# Editing a minibinder against a RelE/ParE family toxin

The target was a RelE/ParE family toxin from a type II toxin-antitoxin system of Flavobacteriales. The site was a mostly helical surface mixing acidic side chains with hydrophobic patches.

Target sequence: MFEINILLRAELEVDEIAEYYESLSNGLGTKFFNEYQKYVDTLNTFPFFEEKYNIVRTLSLKKFPYTIHFTVDEINKIVTVYAVTSNYQNPNTTRIKL

Starting binder, 86 residues: DDDDDDDEEEEEDDPHFRFTQHLRRRLARLEEEYEEGEISDEELIRLLRRQLRLLKLIARNVGNKFIRRLLRKVQRMLRRIEKRLQ

All structures and outcomes here came from model predictions, not from experiments.

On the starting binder's first helix, Phe19 lay against target Ala18, Thr30 and Phe33, while Arg26 and Arg29 formed salt bridges with target Glu11. The second helix ran from target Leu12 past Glu19 to Asn26. Each variant was made by editing the current lead, the best binder so far, and was compared with it.

## Glutamate 33 to alanine

Alanine at binder position 33 left predicted binding essentially unchanged. Both side chains only grazed target Leu8, so there was probably little to lose. The starting design remained the current lead.

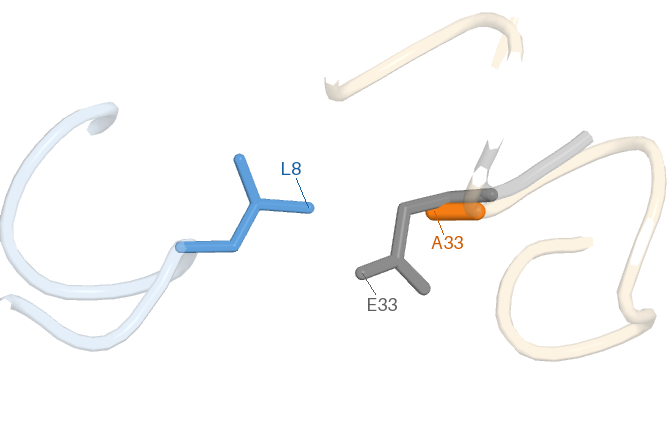
Glutamate 33 to alanine beside target Leu8, with the old side chain gray, the new one orange and the target blue. Each close-up shows one of several predicted models, with close polar atoms joined by dashes; the text follows the consensus of the predictions, so the two can differ.

## Leucine 23 to lysine, leucine 57 to aspartate, asparagine 61 to phenylalanine

This variant ranked far lower and was dropped. Binder Leu23 had brushed target Asp15, Leu57 had rested on target Ser23, and Asn61 had hydrogen-bonded to target Asn26. No reliable pose emerged afterward. Added negative charge near an acidic surface or the lost hydrogen-bonding amide could have contributed.

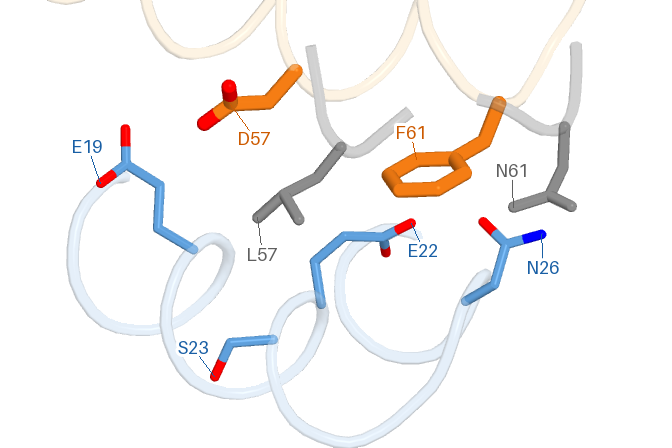
Asparagine 61 to phenylalanine and leucine 57 to aspartate, with target Glu19, Glu22, Ser23 and Asn26.

## Leucine 54 to lysine

With lysine at binder position 54, predicted binding was much weaker, so leucine stayed. It had packed against target Glu19, whereas the variant could not be placed confidently. Lysine might seem suited to acidic neighbors, but partly burying its charge probably cost more than a salt bridge could repay.

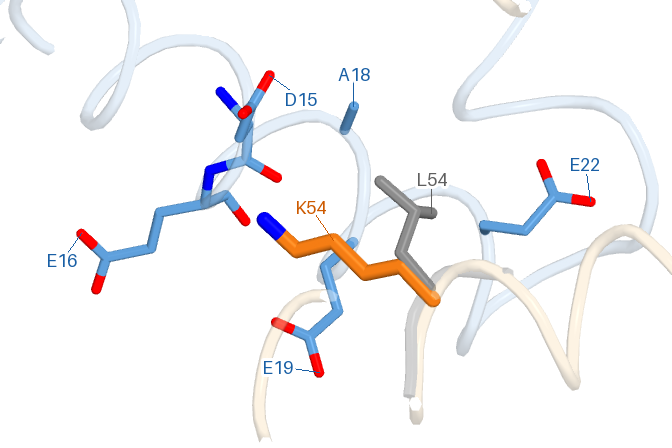
Leucine 54 to lysine, overlaid on the earlier pose, with target Asp15, Ala18, Glu19 and neighbors.

## Arginine 18 to glutamine

The glutamine variant ranked about level and was not kept. Binder residue 18 only skimmed target Phe33 and Asn34 in either form, suggesting that its charge mattered little.

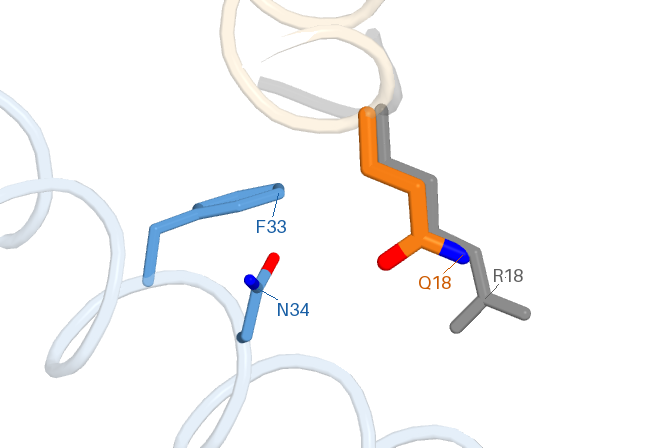
Arginine 18 to glutamine near target Phe33 and Asn34.

## Leucine 30 to phenylalanine

This edit was predicted to boost binding and entered the current lead. Binder Leu30 had touched target Leu8, and the larger ring reached target Glu11 as well, plausibly filling the space better. Elsewhere, binder Glu43, Leu54 and Leu57 gained packing, although His22 lost its hydrogen bond to target Asp15.

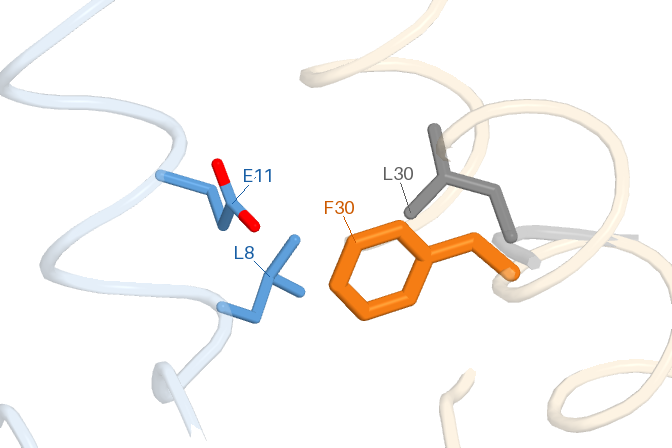
Leucine 30 to phenylalanine beside target Leu8 and Glu11, with the old binder overlaid on the new pose.

## Phenylalanine 19 to asparagine, leucine 57 to methionine, asparagine 61 to histidine

Predicted binding was greatly reduced, and these edits were discarded. The pose shifted: binder residue 19 left target Ala18 and Thr30 and hydrogen-bonded to target Asn34. Binder Met57 moved toward target Ala18 and Gly29, while His61 touched target Asn26 without the former hydrogen bond. Losing the aromatic ring may have mattered, but no edit was isolated.

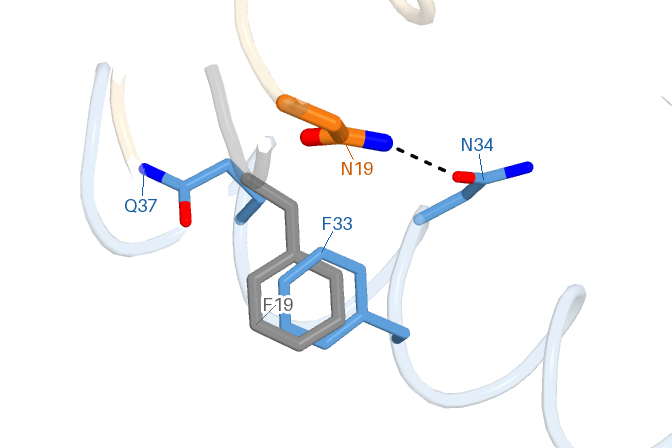
Phenylalanine 19 to asparagine with target Phe33, Asn34 and Gln37, the old binder overlaid on the new pose.

## Leucine 47 to valine, arginine 50 to serine

The pair ranked higher and was carried forward. Binder Val47 retained only a light touch on target Leu12. Binder residue 50 traded a salt bridge with target Glu16 for a hydrogen bond to target Asp15, against which binder Leu54 now also packed. Shorter side chains may have let the second helix settle better, though neither edit was tested alone.

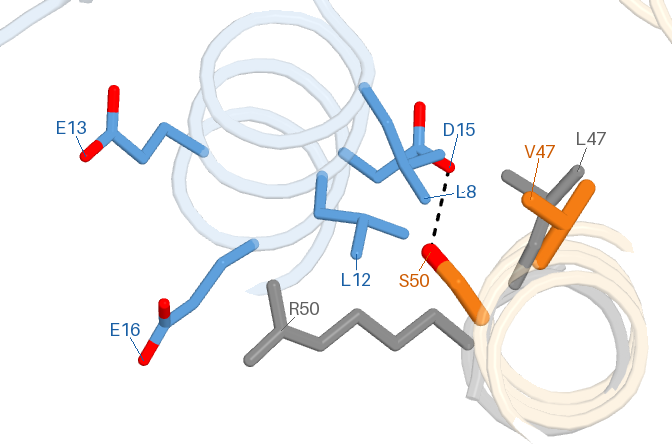
Arginine 50 to serine and leucine 47 to valine, with target Leu8, Leu12, Asp15 and Glu16.

## Phenylalanine 19 to isoleucine, leucine 23 to tyrosine, arginine 26 to phenylalanine

These edits were predicted to diminish binding sharply and were rejected. With no dependable pose, only the old contacts offered clues. The binder lost the ring that met target Phe33 and the arginine that paired with target Glu11 and Asp15, while tyrosine added bulk nearby.

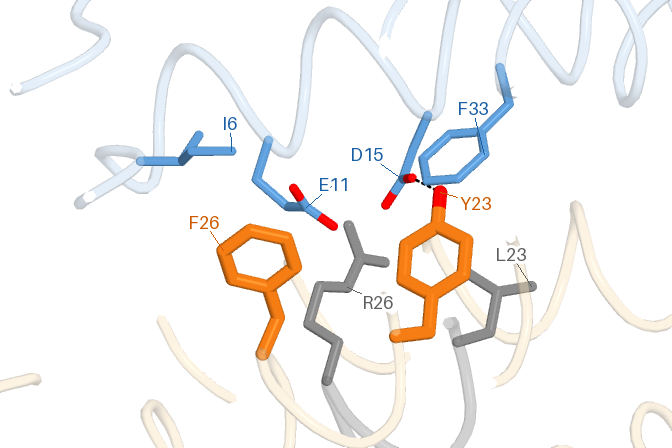
Arginine 26 to phenylalanine and leucine 23 to tyrosine, with target Ile6, Glu11, Asp15 and Phe33.

## Phenylalanine 30 to glutamine

Glutamine at binder position 30 ranked far lower, and phenylalanine stayed. Packing on target Leu8 gave way to no lasting contact, and in the shifted pose binder Phe19 left target Ala18 and Thr30. The order of phenylalanine, then leucine, then glutamine suggested a need for hydrophobic bulk.

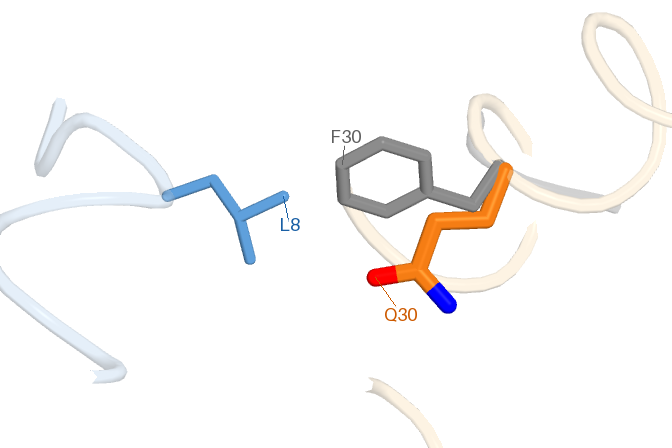
Phenylalanine 30 to glutamine near target Leu8, with the old binder overlaid on the new pose.

## Glutamate 43 to isoleucine

Predicted binding was about the same with isoleucine, which was not adopted. Binder residue 43 leaned on target Leu8 either way, so glutamate's carbon stem apparently sufficed.

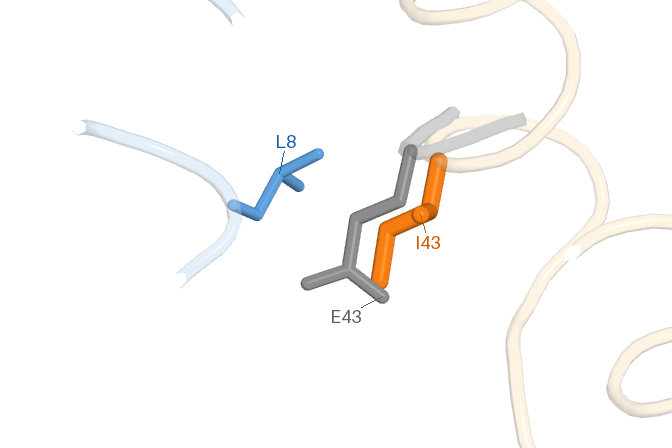
Glutamate 43 to isoleucine beside target Leu8.

## Leucine 54 to tyrosine

Tyrosine made predicted binding weaker and was set aside. Binder residue 54 kept target Ala18 and Glu19 but exchanged target Asp15 for Glu22. Together with the lysine result, this suggested a space best suited to a compact, nonpolar side chain.

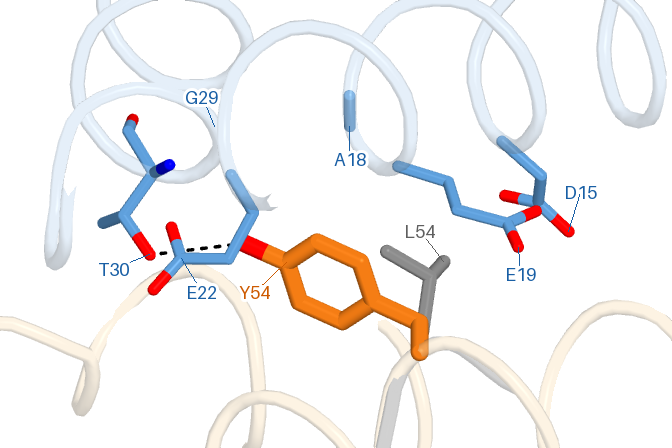
Leucine 54 to tyrosine among target Asp15, Ala18, Glu19 and Glu22.

## Phenylalanine 19 to alanine, arginine 26 to glutamine, arginine 29 to methionine

This combination ranked far below the current lead and went no further. It removed the binder's ring from target Ala18, Thr30 and Phe33, along with the positive charges facing target Glu11 and Asp15. Either loss could have contributed, and no trustworthy pose remained to examine.

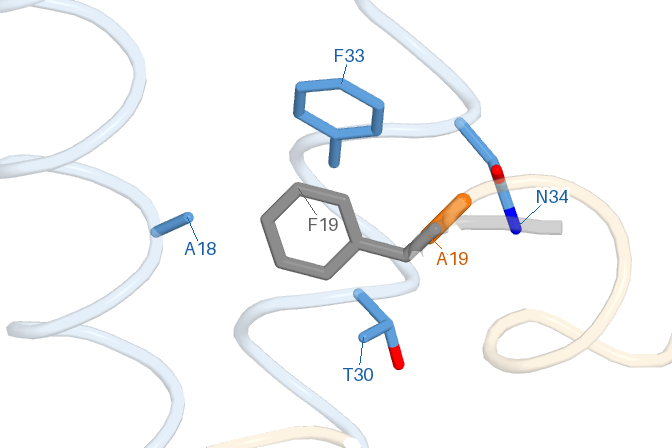
Phenylalanine 19 to alanine with target Ala18, Thr30, Phe33 and Asn34.

## Arginine 53 to lysine

The swap to lysine left predicted binding effectively unchanged, and arginine was retained. Binder Lys53 still lay against target Glu19 but lacked the salt bridge, which therefore seemed dispensable.

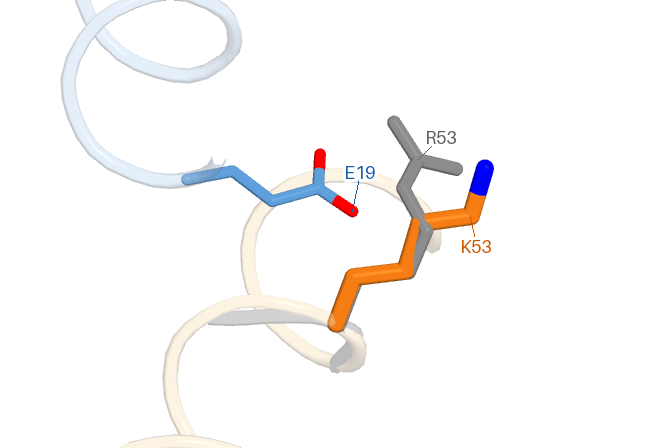
Arginine 53 to lysine beside target Glu19.

## Glutamine 51 to tyrosine

Predicted binding was reduced with tyrosine, so glutamine remained. Either side chain barely reached target Asp15, but binder Ser50 and Leu54 lost their packing on that aspartate. The bulky ring may have disturbed its neighbors.

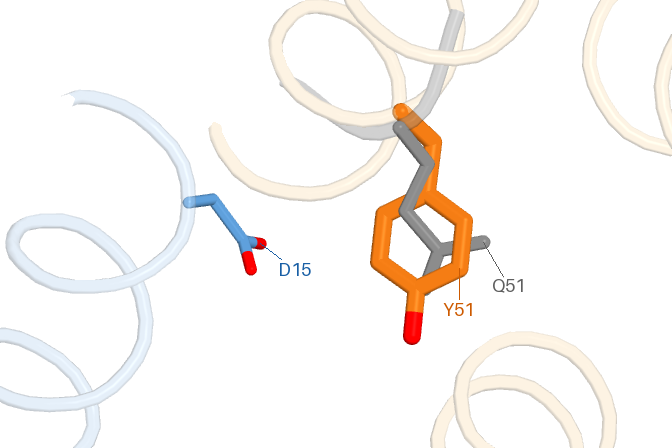
Glutamine 51 to tyrosine near target Asp15.

## Glutamate 43 to lysine, arginine 46 to lysine

The double lysine variant ranked much the same and was not retained. Binder residues 43 and 46 still rested on target Leu8 and Leu12, respectively. Even a charge reversal was tolerated, consistent with contact through the side chains' carbon atoms.

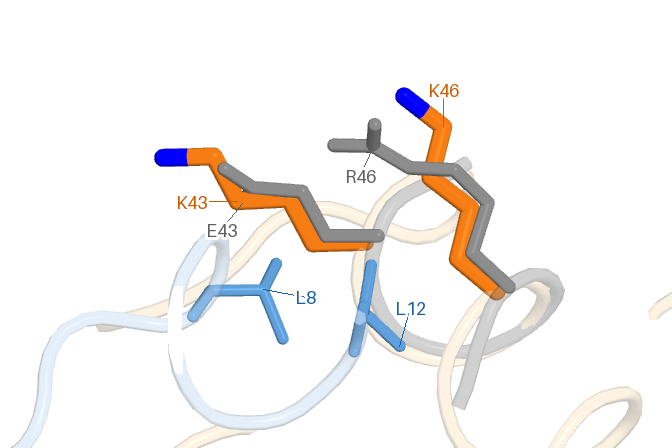
Arginine 46 to lysine and glutamate 43 to lysine, with target Leu8 and Leu12.

## Proline 15 to aspartate, glutamate 36 to arginine, valine 62 to serine

Predicted binding was stronger, and all three edits joined the current lead. Binder Pro15 had hardly touched target Thr30; the aspartate formed a salt bridge with target Lys31 and a backbone hydrogen bond with target Asn34. Binder Phe19 and His22 also gained contact with that asparagine, though Phe19 left target Ala18. Binder positions 36 and 62 made no persistent target contact before or after, but indirect effects could not be excluded, so the gain belonged to the set.

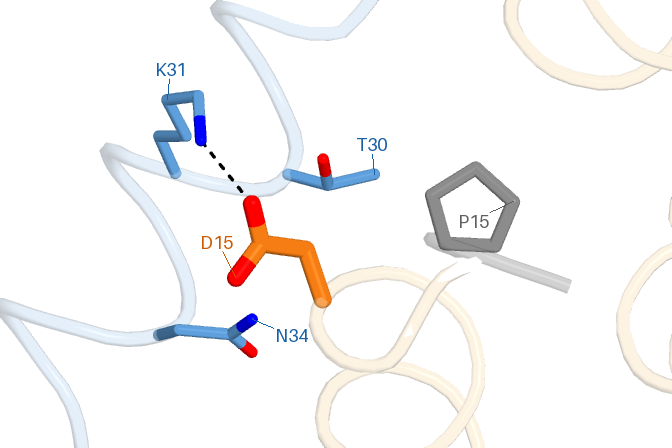
Proline 15 to aspartate with target Thr30, Lys31 and Asn34.

## Arginine 26 to phenylalanine, arginine 29 to lysine, arginine 53 to phenylalanine

The variant ranked far lower, leaving the current lead in place. The binder's arginines had formed salt bridges across target Glu11, Asp15 and Glu19, and without them the pose was uncertain. Uncharged rings were probably poor partners for this acidic stretch.

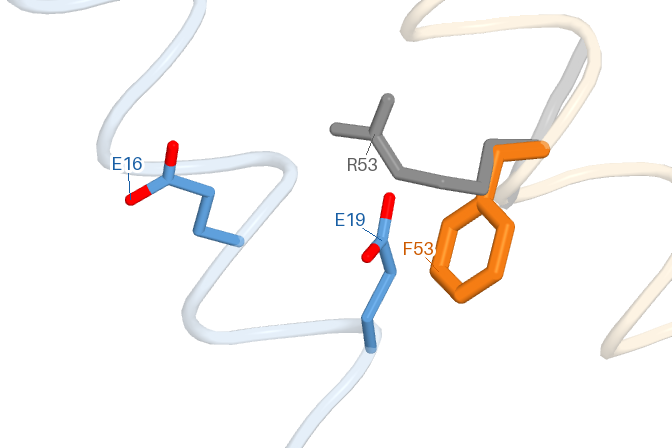
Arginine 53 to phenylalanine, overlaid on the earlier pose, with target Glu16 and Glu19.

## The resulting design

The best design combined leucine 30 to phenylalanine, leucine 47 to valine, arginine 50 to serine, proline 15 to aspartate, glutamate 36 to arginine and valine 62 to serine. It ranked far higher than the start, with a confidently predicted interface.

Final sequence: DDDDDDDEEEEEDDDHFRFTQHLRRRLARFEEEYERGEISDEELIRVLRSQLRLLKLIARNSGNKFIRRLLRKVQRMLRRIEKRLQ

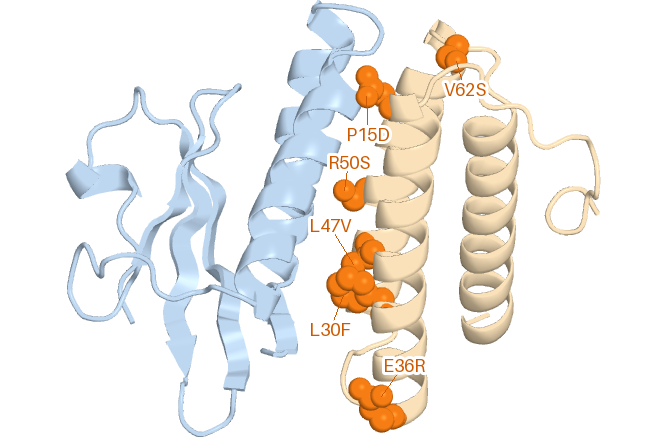
The final complex, with the target pale blue, the binder pale orange and side chains differing from the start as orange spheres.

## What this target wants from a binder

Single edits gave the clearest guidance. The predictions favored a large hydrophobic ring at binder position 30, against target Leu8 and Glu11, and leucine at binder position 54, against target Asp15, Ala18 and Glu19.

Combined edits supported, less directly, keeping binder Phe19 on target Thr30 and Phe33, binder Arg26 and Arg29 by target Glu11, and binder Leu57 and Asn61 near target Glu22 and Asn26. Favored combinations also put a small hydrogen-bonding residue at binder position 50, facing target Asp15, and an acid at binder position 15, facing target Lys31.

Binder positions 18, 33, 43 and 46 tolerated the substitutions tried, and 53 accepted lysine. The predictions argued against a polar residue at 30, charge or extra bulk at 54, tyrosine at 51, and combinations that removed the binder's Phe19 or Arg26.